The target was a STAS domain-containing protein from Geodermatophilaceae.

Target sequence: MMLSETVDLRFGVIRARGHLTAQGADLLRGTADSLRGSGHSRVVLDLGGVRAADASGLDVLRALRDDFAEDGGELVVQHLARLTAEPV

Starting minibinder: SSEEEIAEEMMRIIKSTLEKGENIFIKMKLSGRNARRFAKKVIDLVLSVLKEYGVSKEGVPVFVEIEVEEEEE

Computed backbone of the complex, before any changes:
């Protein structure tokens, strides 16, 4: 399994590609945590390039979003619905 | 250690690039048990240099691309 990210360090934007497993989500979490610690209270996580996600990977991201909110910031997760709530 | 030597080299390159006003694009392909830990160290290193140089002032793009080949379990 492979996950890659492209990080815009000025604007706090993380663009992910590949497979969102627990390991892949942990990479994204580490990057988001670093951005938050450097002063980005709002970070954008763009999942548009993610081909597939599993439940453990999504759980990591949900916990990360909660962490941002607890600090008074926000993790904006884009294209998440495509990976979780396809049936409507 | 080799990780410390790599970090020092990267620090020097990043600072030189910022001094020239050039775009920063760092690409890494990592594997193994320590890949994610090392990736975070690099992100933290670049962020620390950007804070030192006040990058928002110039609008110079700074990108880090990280590819991690995960273990297959």
């Amino acid at each position: 399994m492979m996950l890659s990210e492209t990080v815009d360090l000025r604007f706090g934007v993380i663009r992910a590609r590949g497979h969102l497993t627990a390991q892949g989500a942990d990479l994204l979490r580490g990057t988001a945590d670093s951005l938050r610690g450097s002063g980005h209270s709002r970070v954008v996580l763009d999942l548009g390039g993610v081909r597939a996600a599993d439940a453990s990977g999504l759980d990591v991201l949900r916990a990360l979003r909660d962490d941002f909110a607890e600090d008074g910031g926000e993790l904006v997760v884009q294209h998440l619905a495509r990976l979780t709530a396809e049936p409507v | 250690s080799s990780e410390e030597e790599i970090a020092e080299e990267m620090m020097r390159i990043i600072k030189s690039t910022l001094e020239k006003g050039e775009n920063i694009f760092i690409k890494m392909k990592l594997s193994g048990r320590n890949a994610r830990r090392f990736a975070k160290k690099v992100i933290d290193l670049v962020l620390s240099v950007l804070k030192e140089y006040g990058v928002s002032k110039e609008g110079v793009p700074v990108f880090v691309e990280i590819e991690v080949e995960e273990e297959e379990e």

Every structure and outcome described here was computed, and none was measured.

Round 1 gave the binder asparagine in place of Val62 and arginine in place of Ile66, second-strand residues that had rested against the target's Leu9 and Leu27, respectively. The modelled interaction became far weaker. Backbone pairing survived, and Arg66 gained a salt bridge to target Glu5 and a hydrogen bond to Thr31, but these apparently could not replace the lost packing on both leucines.

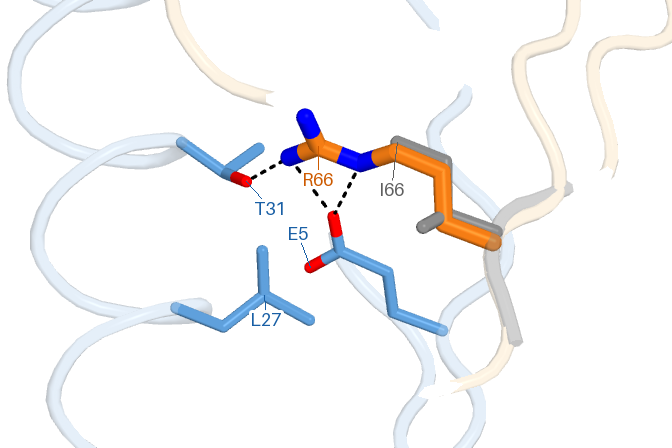
Arginine (orange) in place of Ile66 (gray), with target Glu5, Leu27 and Thr31 (blue). In every panel, a dashed line is a polar contact in that particular model; only those that persist from model to model count as bonds in the text.

Round 2 tried arginine in place of Lys40, which touched target Gly30 and Ser34 from the binder's second helix, and isoleucine in place of Val64, which lay against target Leu9. The pair was predicted to destabilize the complex. Both positions kept their partners, and Arg40 added a hydrogen bond to Gly30's backbone, leaving no clear explanation.

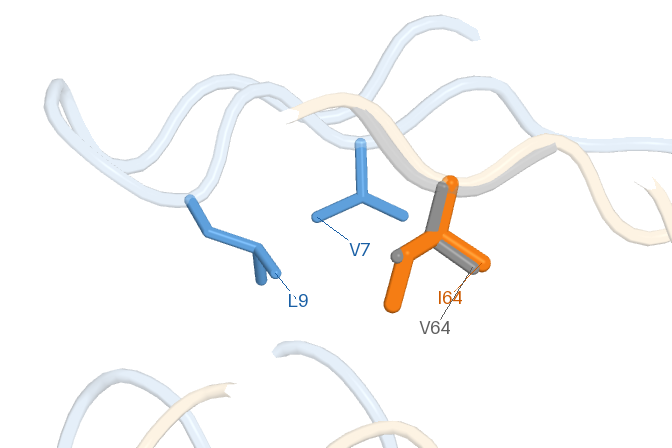
Isoleucine in place of Val64, beside target Val7 and Leu9.

Round 3 put isoleucine in place of Ala39, which grazed target Leu27, and lysine in place of Val62, the partner of target Leu9. A large destabilization was predicted. No reliable binding arrangement emerged, perhaps because a charged side chain suited the hydrophobic Leu9 poorly.

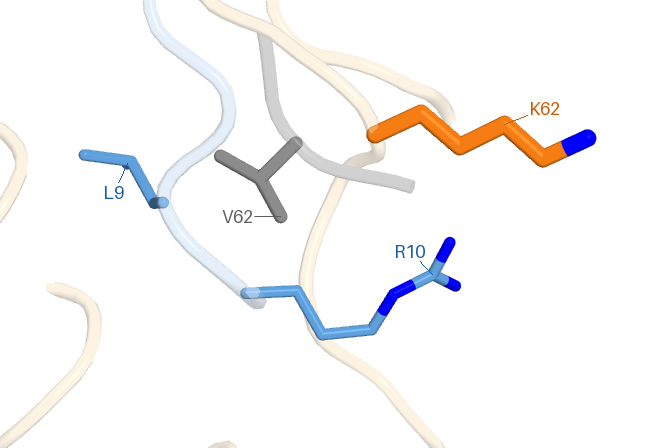
Lysine in place of Val62, near target Leu9 and Arg10.

Two binder valines touching target Leu9 changed in round 4, with tyrosine in place of Val46 and asparagine in place of Val64. The modelled interaction weakened sharply, and the binder could not be placed with confidence. Either added bulk or added polarity may have disrupted the packing around Leu9.

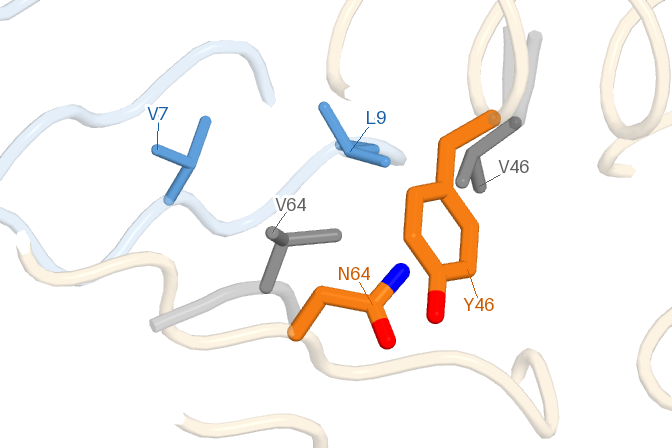
Asparagine in place of Val64 and tyrosine in place of Val46, laid onto the earlier pose, with target Val7 and Leu9.

Round 5 introduced methionine in place of Val60, whose backbone hydrogen-bonded to target Arg10, and leucine in place of Val68, which paired with target Leu3 and touched Leu27. Predicted stability was essentially unchanged, and the starting design remained the running best. Leu68 also reached target Met2, a gain possibly offset by lost hydrogen bonds from binder positions 60 and 70.

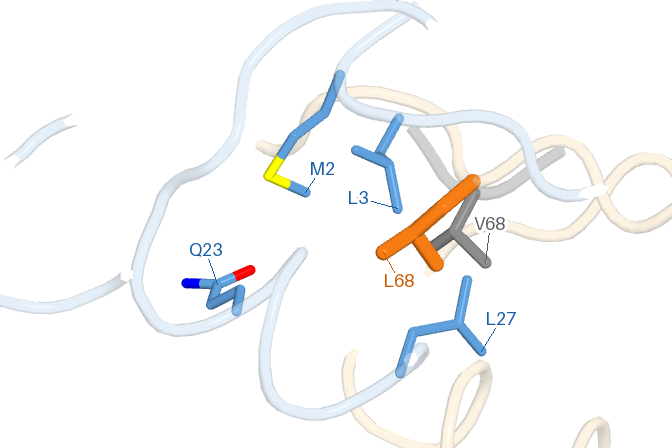
Leucine in place of Val68, with target Met2, Leu3, Gln23 and Leu27.

Round 6 combined leucine in place of Val62, on target Leu9, with tryptophan in place of Glu67, on target Met2 and Ser4. This was predicted to destabilize the complex greatly. Leu62 still touched Leu9 but lost the backbone hydrogen bond, while Trp67 scarcely reached the target, suggesting that the larger side chains fitted the paired strand badly.

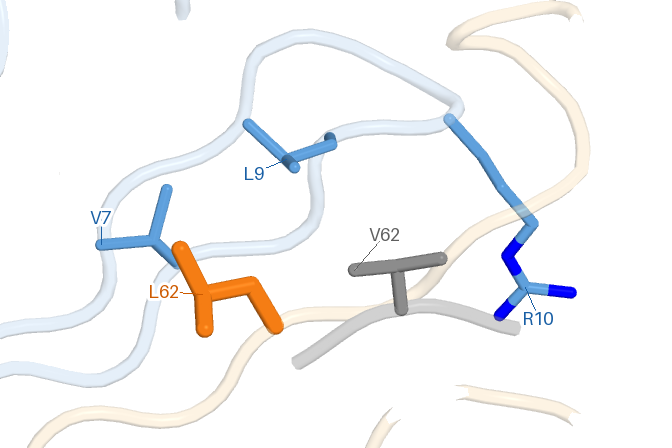
Leucine in place of Val62, with target Val7, Leu9 and Arg10.

Round 7 put glutamate in place of Pro61, which skimmed target Arg10, and leucine in place of Val68, the partner of target Leu3 and Leu27. The modelled interaction got stronger, and both mutations entered the running best. Leu68 kept those partners, Glu61 made no lasting contact, and binder Val62 and Ile66 gained packing on target Arg10 and Glu5, respectively. Removing proline may have let the strand settle, although neither mutation was tested alone.

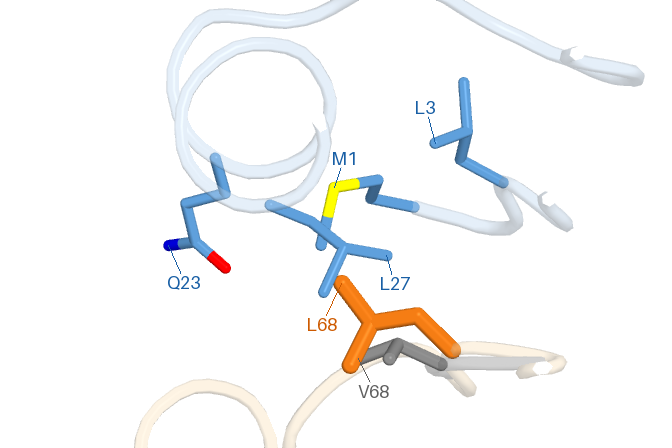
Leucine in place of Val68, with target Met1, Leu3, Gln23 and Leu27.

Round 8 brought tryptophan in place of Lys40, beside target Gly30 and Ser34, and lysine in place of Val64, beside target Leu9. The predicted complex was severely destabilized and had no dependable geometry. Burying a charge near Leu9 was one plausible cause, and tryptophan's bulk another.

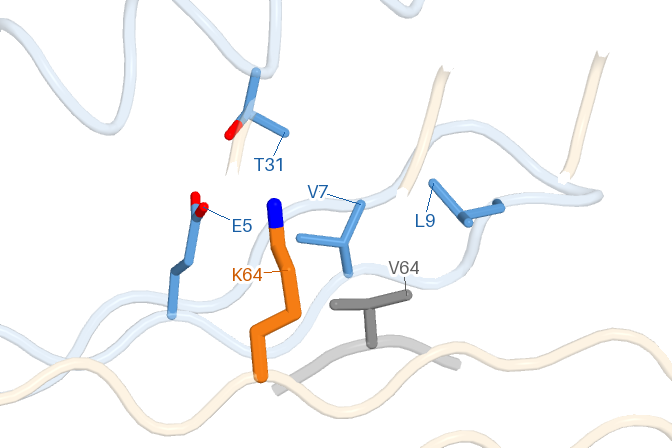
Lysine in place of Val64, laid onto the earlier pose, with target Glu5, Val7, Leu9 and Thr31.

Round 9 tested tyrosine in place of Ile66, which contacted target Glu5 and Leu27, and lysine in place of Glu71, which had no consistent partner. The modelled interaction weakened. Lys71 stayed unengaged, while the binder shifted so that Tyr66's backbone paired with target Leu3 instead of Glu5. The ring may have been too large for the original strand alignment.

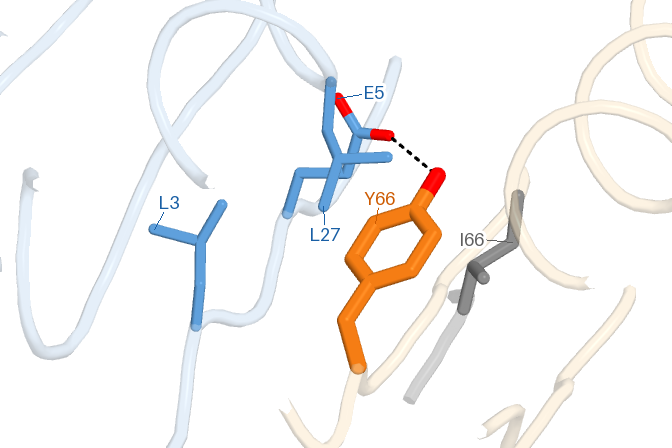
Tyrosine in place of Ile66, with the old binder laid onto the new pose, beside target Leu3, Glu5 and Leu27.

In round 10 came leucine in place of Val64, on target Leu9, and isoleucine in place of Glu70, which only brushed target Met1 and Met2. The modelled interaction held about steady, and neither mutation was kept. Ile70 paired with Met1's backbone and touched target Gln23, perhaps balancing Leu64's loss of contact with Leu9.

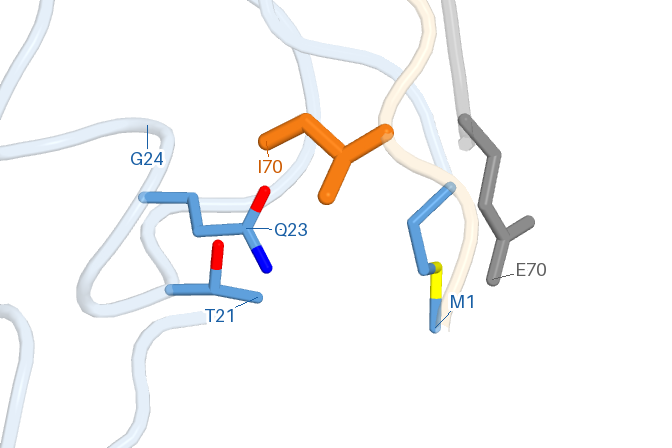
Isoleucine in place of Glu70, with target Met1, Thr21, Gln23 and Gly24.

Round 11 put glutamate in place of Arg36, which lay against target Gln23, Asp26 and Leu27 and formed a salt bridge with Asp26, and isoleucine in place of Phe63, on target Asp8. Together they were predicted to stabilize the complex, and both joined the running best. Ile63 retained Asp8, while Glu36 and the backbone of binder Gly32 hydrogen-bonded to Gln23. Binder Leu50 and Leu68 also gained packing on target Arg10 and Gln23, respectively. These gains may have outweighed the repulsion between Glu36 and Asp26, but the mutations' contributions could not be separated.

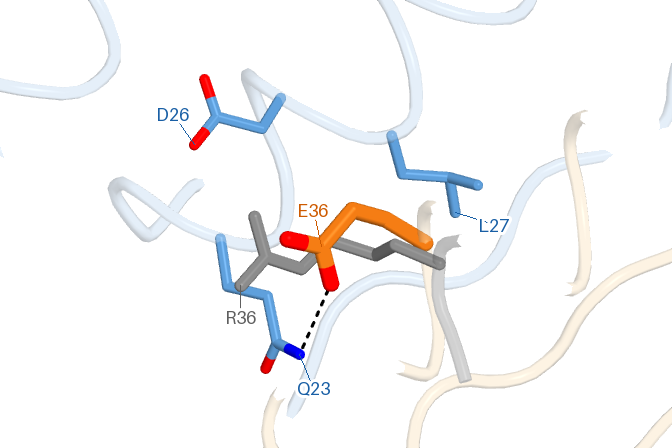
Glutamate in place of Arg36, with target Gln23, Asp26 and Leu27.

Round 12 paired serine in place of Lys40, which met target Gly30 and Ser34, with arginine in place of Ile66, which met target Glu5 and Leu27. A far weaker modelled interaction resulted. Arg66 kept both partners and added polar bonds to target Glu5 and Thr31, but Ser40 lost contact and binder Glu36 lost its packing, suggesting a loosened helix.

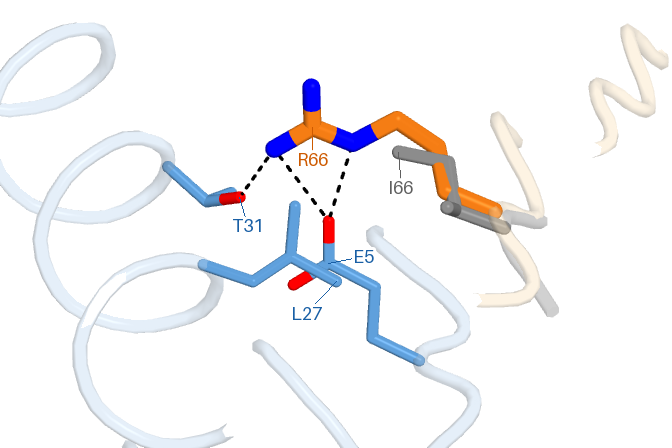
Arginine in place of Ile66, with target Glu5, Leu27 and Thr31.

Round 13 introduced arginine in place of Ile43, on target Thr31, and phenylalanine in place of Glu70, by then resting on target Met2. The mutations were predicted to destabilize the complex. Phe70 packed broadly against the target's N-terminus, His19, Thr21, Gln23 and Gly24, and Arg43 hydrogen-bonded to target Gly30 and Thr31. However, binder Lys40 lost its contacts, so the long arginine may have disturbed the meeting of the helices.

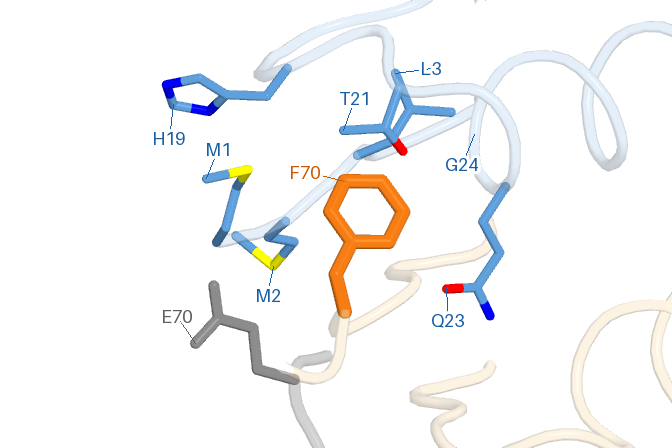
Phenylalanine in place of Glu70, with target Met1, Met2, Leu3, His19, Thr21, Gln23 and Gly24.

Round 14 put lysine in place of Glu36, which touched target Gln23, Asp26 and Leu27, and lysine in place of Ile66, on target Glu5 and Leu27. The modelled interaction got much weaker. Lys36 found no steady partner, despite carrying the opposite charge to Asp26, while Lys66 formed a salt bridge with Glu5. As with arginine, that bridge may not have repaid the cost of a charge beside Leu27.

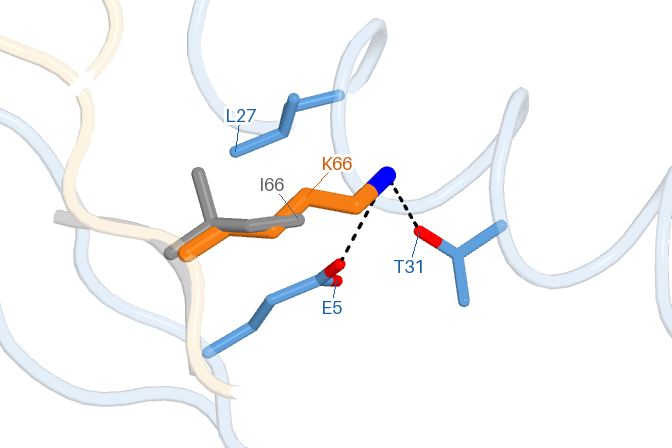
Lysine in place of Ile66, with target Glu5, Leu27 and Thr31.

Round 15 tried leucine in place of Val60, whose backbone bonded to target Arg10, and aspartate in place of Leu68, which sat among target Met2, Leu3, Gln23 and Leu27. The predicted destabilization was large. Asp68 made almost no contact, and the strand slipped, pairing Leu60 with target Leu9. The largely nonpolar site probably could not accommodate a carboxylate.

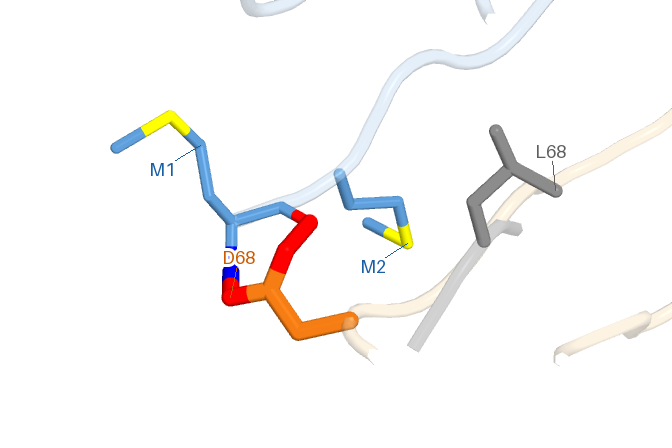
Aspartate in place of Leu68, with the old binder laid onto the new pose, near target Met1 and Met2.

Round 16 combined asparagine in place of Lys40, the partner of target Gly30 and Ser34, with tyrosine in place of Val64, the partner of target Val7 and Leu9. The modelled interaction weakened greatly. Asn40 lacked the hydrogen bond to Ser34, and Tyr64 lay against Val7 and Leu9. Binder Leu50 and Val55 lost touch with target Arg10, possibly through crowding by the ring.

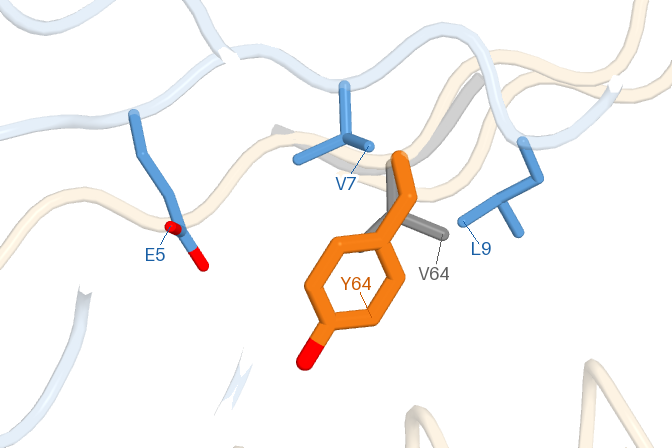
Tyrosine in place of Val64, with target Glu5, Val7 and Leu9.

Round 17 started from those same contacts, with glycine in place of Lys40 and isoleucine in place of Val64. Predicted stability hardly moved, and the running best stood. Ile64 preserved valine's contacts while Gly40 barely reached target Ser34, implying that the lysine was dispensable here. This hinted that arginine caused the loss in round 2, although the surrounding design had since changed.

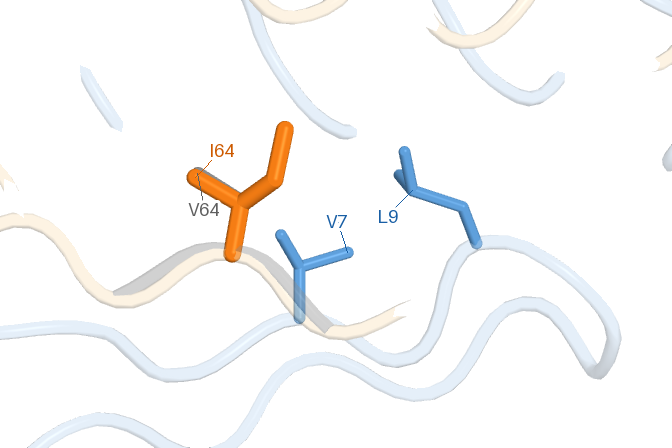
Isoleucine in place of Val64, with target Val7 and Leu9.

Round 18 put tyrosine in place of Asp44, which hydrogen-bonded to target Ser34, and glutamine in place of Leu50, which leaned on target Leu9 and Arg10. The pair was predicted to destabilize the complex. Tyr44 found no steady partner, binder Lys40 also lost its bond to Ser34, and Gln50 exchanged packing on Leu9 for a hydrogen bond to its backbone. Losses at either site could have been responsible.

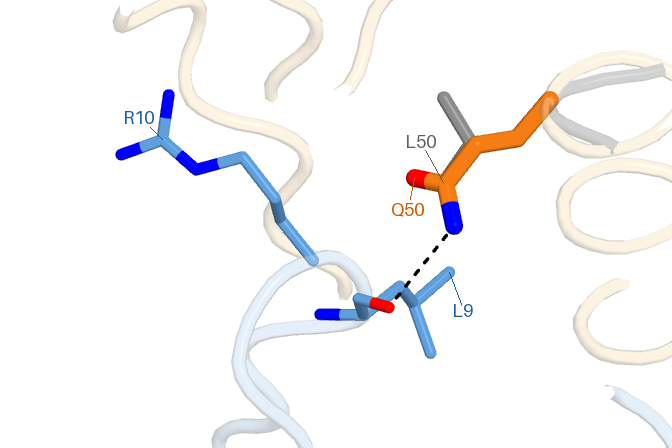
Glutamine in place of Leu50, with target Leu9 and Arg10.

The best design overall came from round 11, and its modelled interaction was far stronger than the starting design's, with a confidently predicted interface. It carried glutamate in place of Arg36, glutamate in place of Pro61, isoleucine in place of Phe63 and leucine in place of Val68.

Final minibinder: SSEEEIAEEMMRIIKSTLEKGENIFIKMKLSGRNAERFAKKVIDLVLSVLKEYGVSKEGVEVIVEIELEEEEE

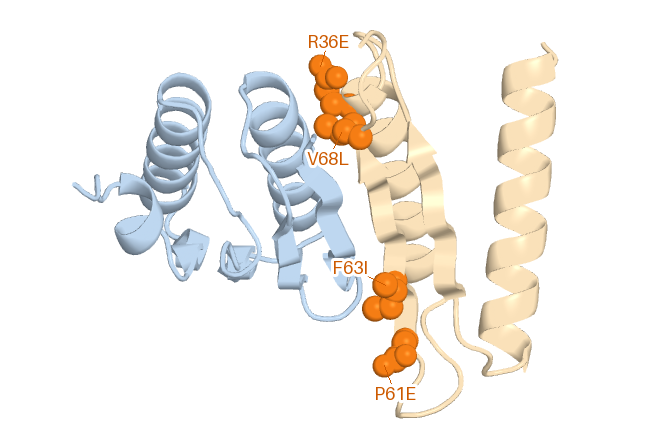
The final complex, with the target pale blue, the binder pale orange and the side chains that differ from the start as orange spheres.

The predictions favored a binder strand whose positions 62, 64, 66 and 68 paired backbone to backbone with target Leu9, Val7, Glu5 and Leu3, and whose aliphatic side chains covered target Leu9 and Leu27. Valine suited 62, valine or isoleucine 64, isoleucine 66 and leucine 68. Along the binder's helix, they favored nonpolar Ile43, Val46, Leu47 and Leu50 around target Thr31 and Leu9, with hydrogen bonds from Glu36 to target Gln23 and from Asp44 to target Ser34. Each retained mutation was supported only as part of a pair.

With the same caution about paired mutations, the predictions argued against charged or polar residues at binder positions 62, 64, 66 and 68, tyrosine at 64 or 66, and leucine at 62. Above all, they favored keeping well-fitted hydrophobic side chains over trading them for extra salt bridges or hydrogen bonds.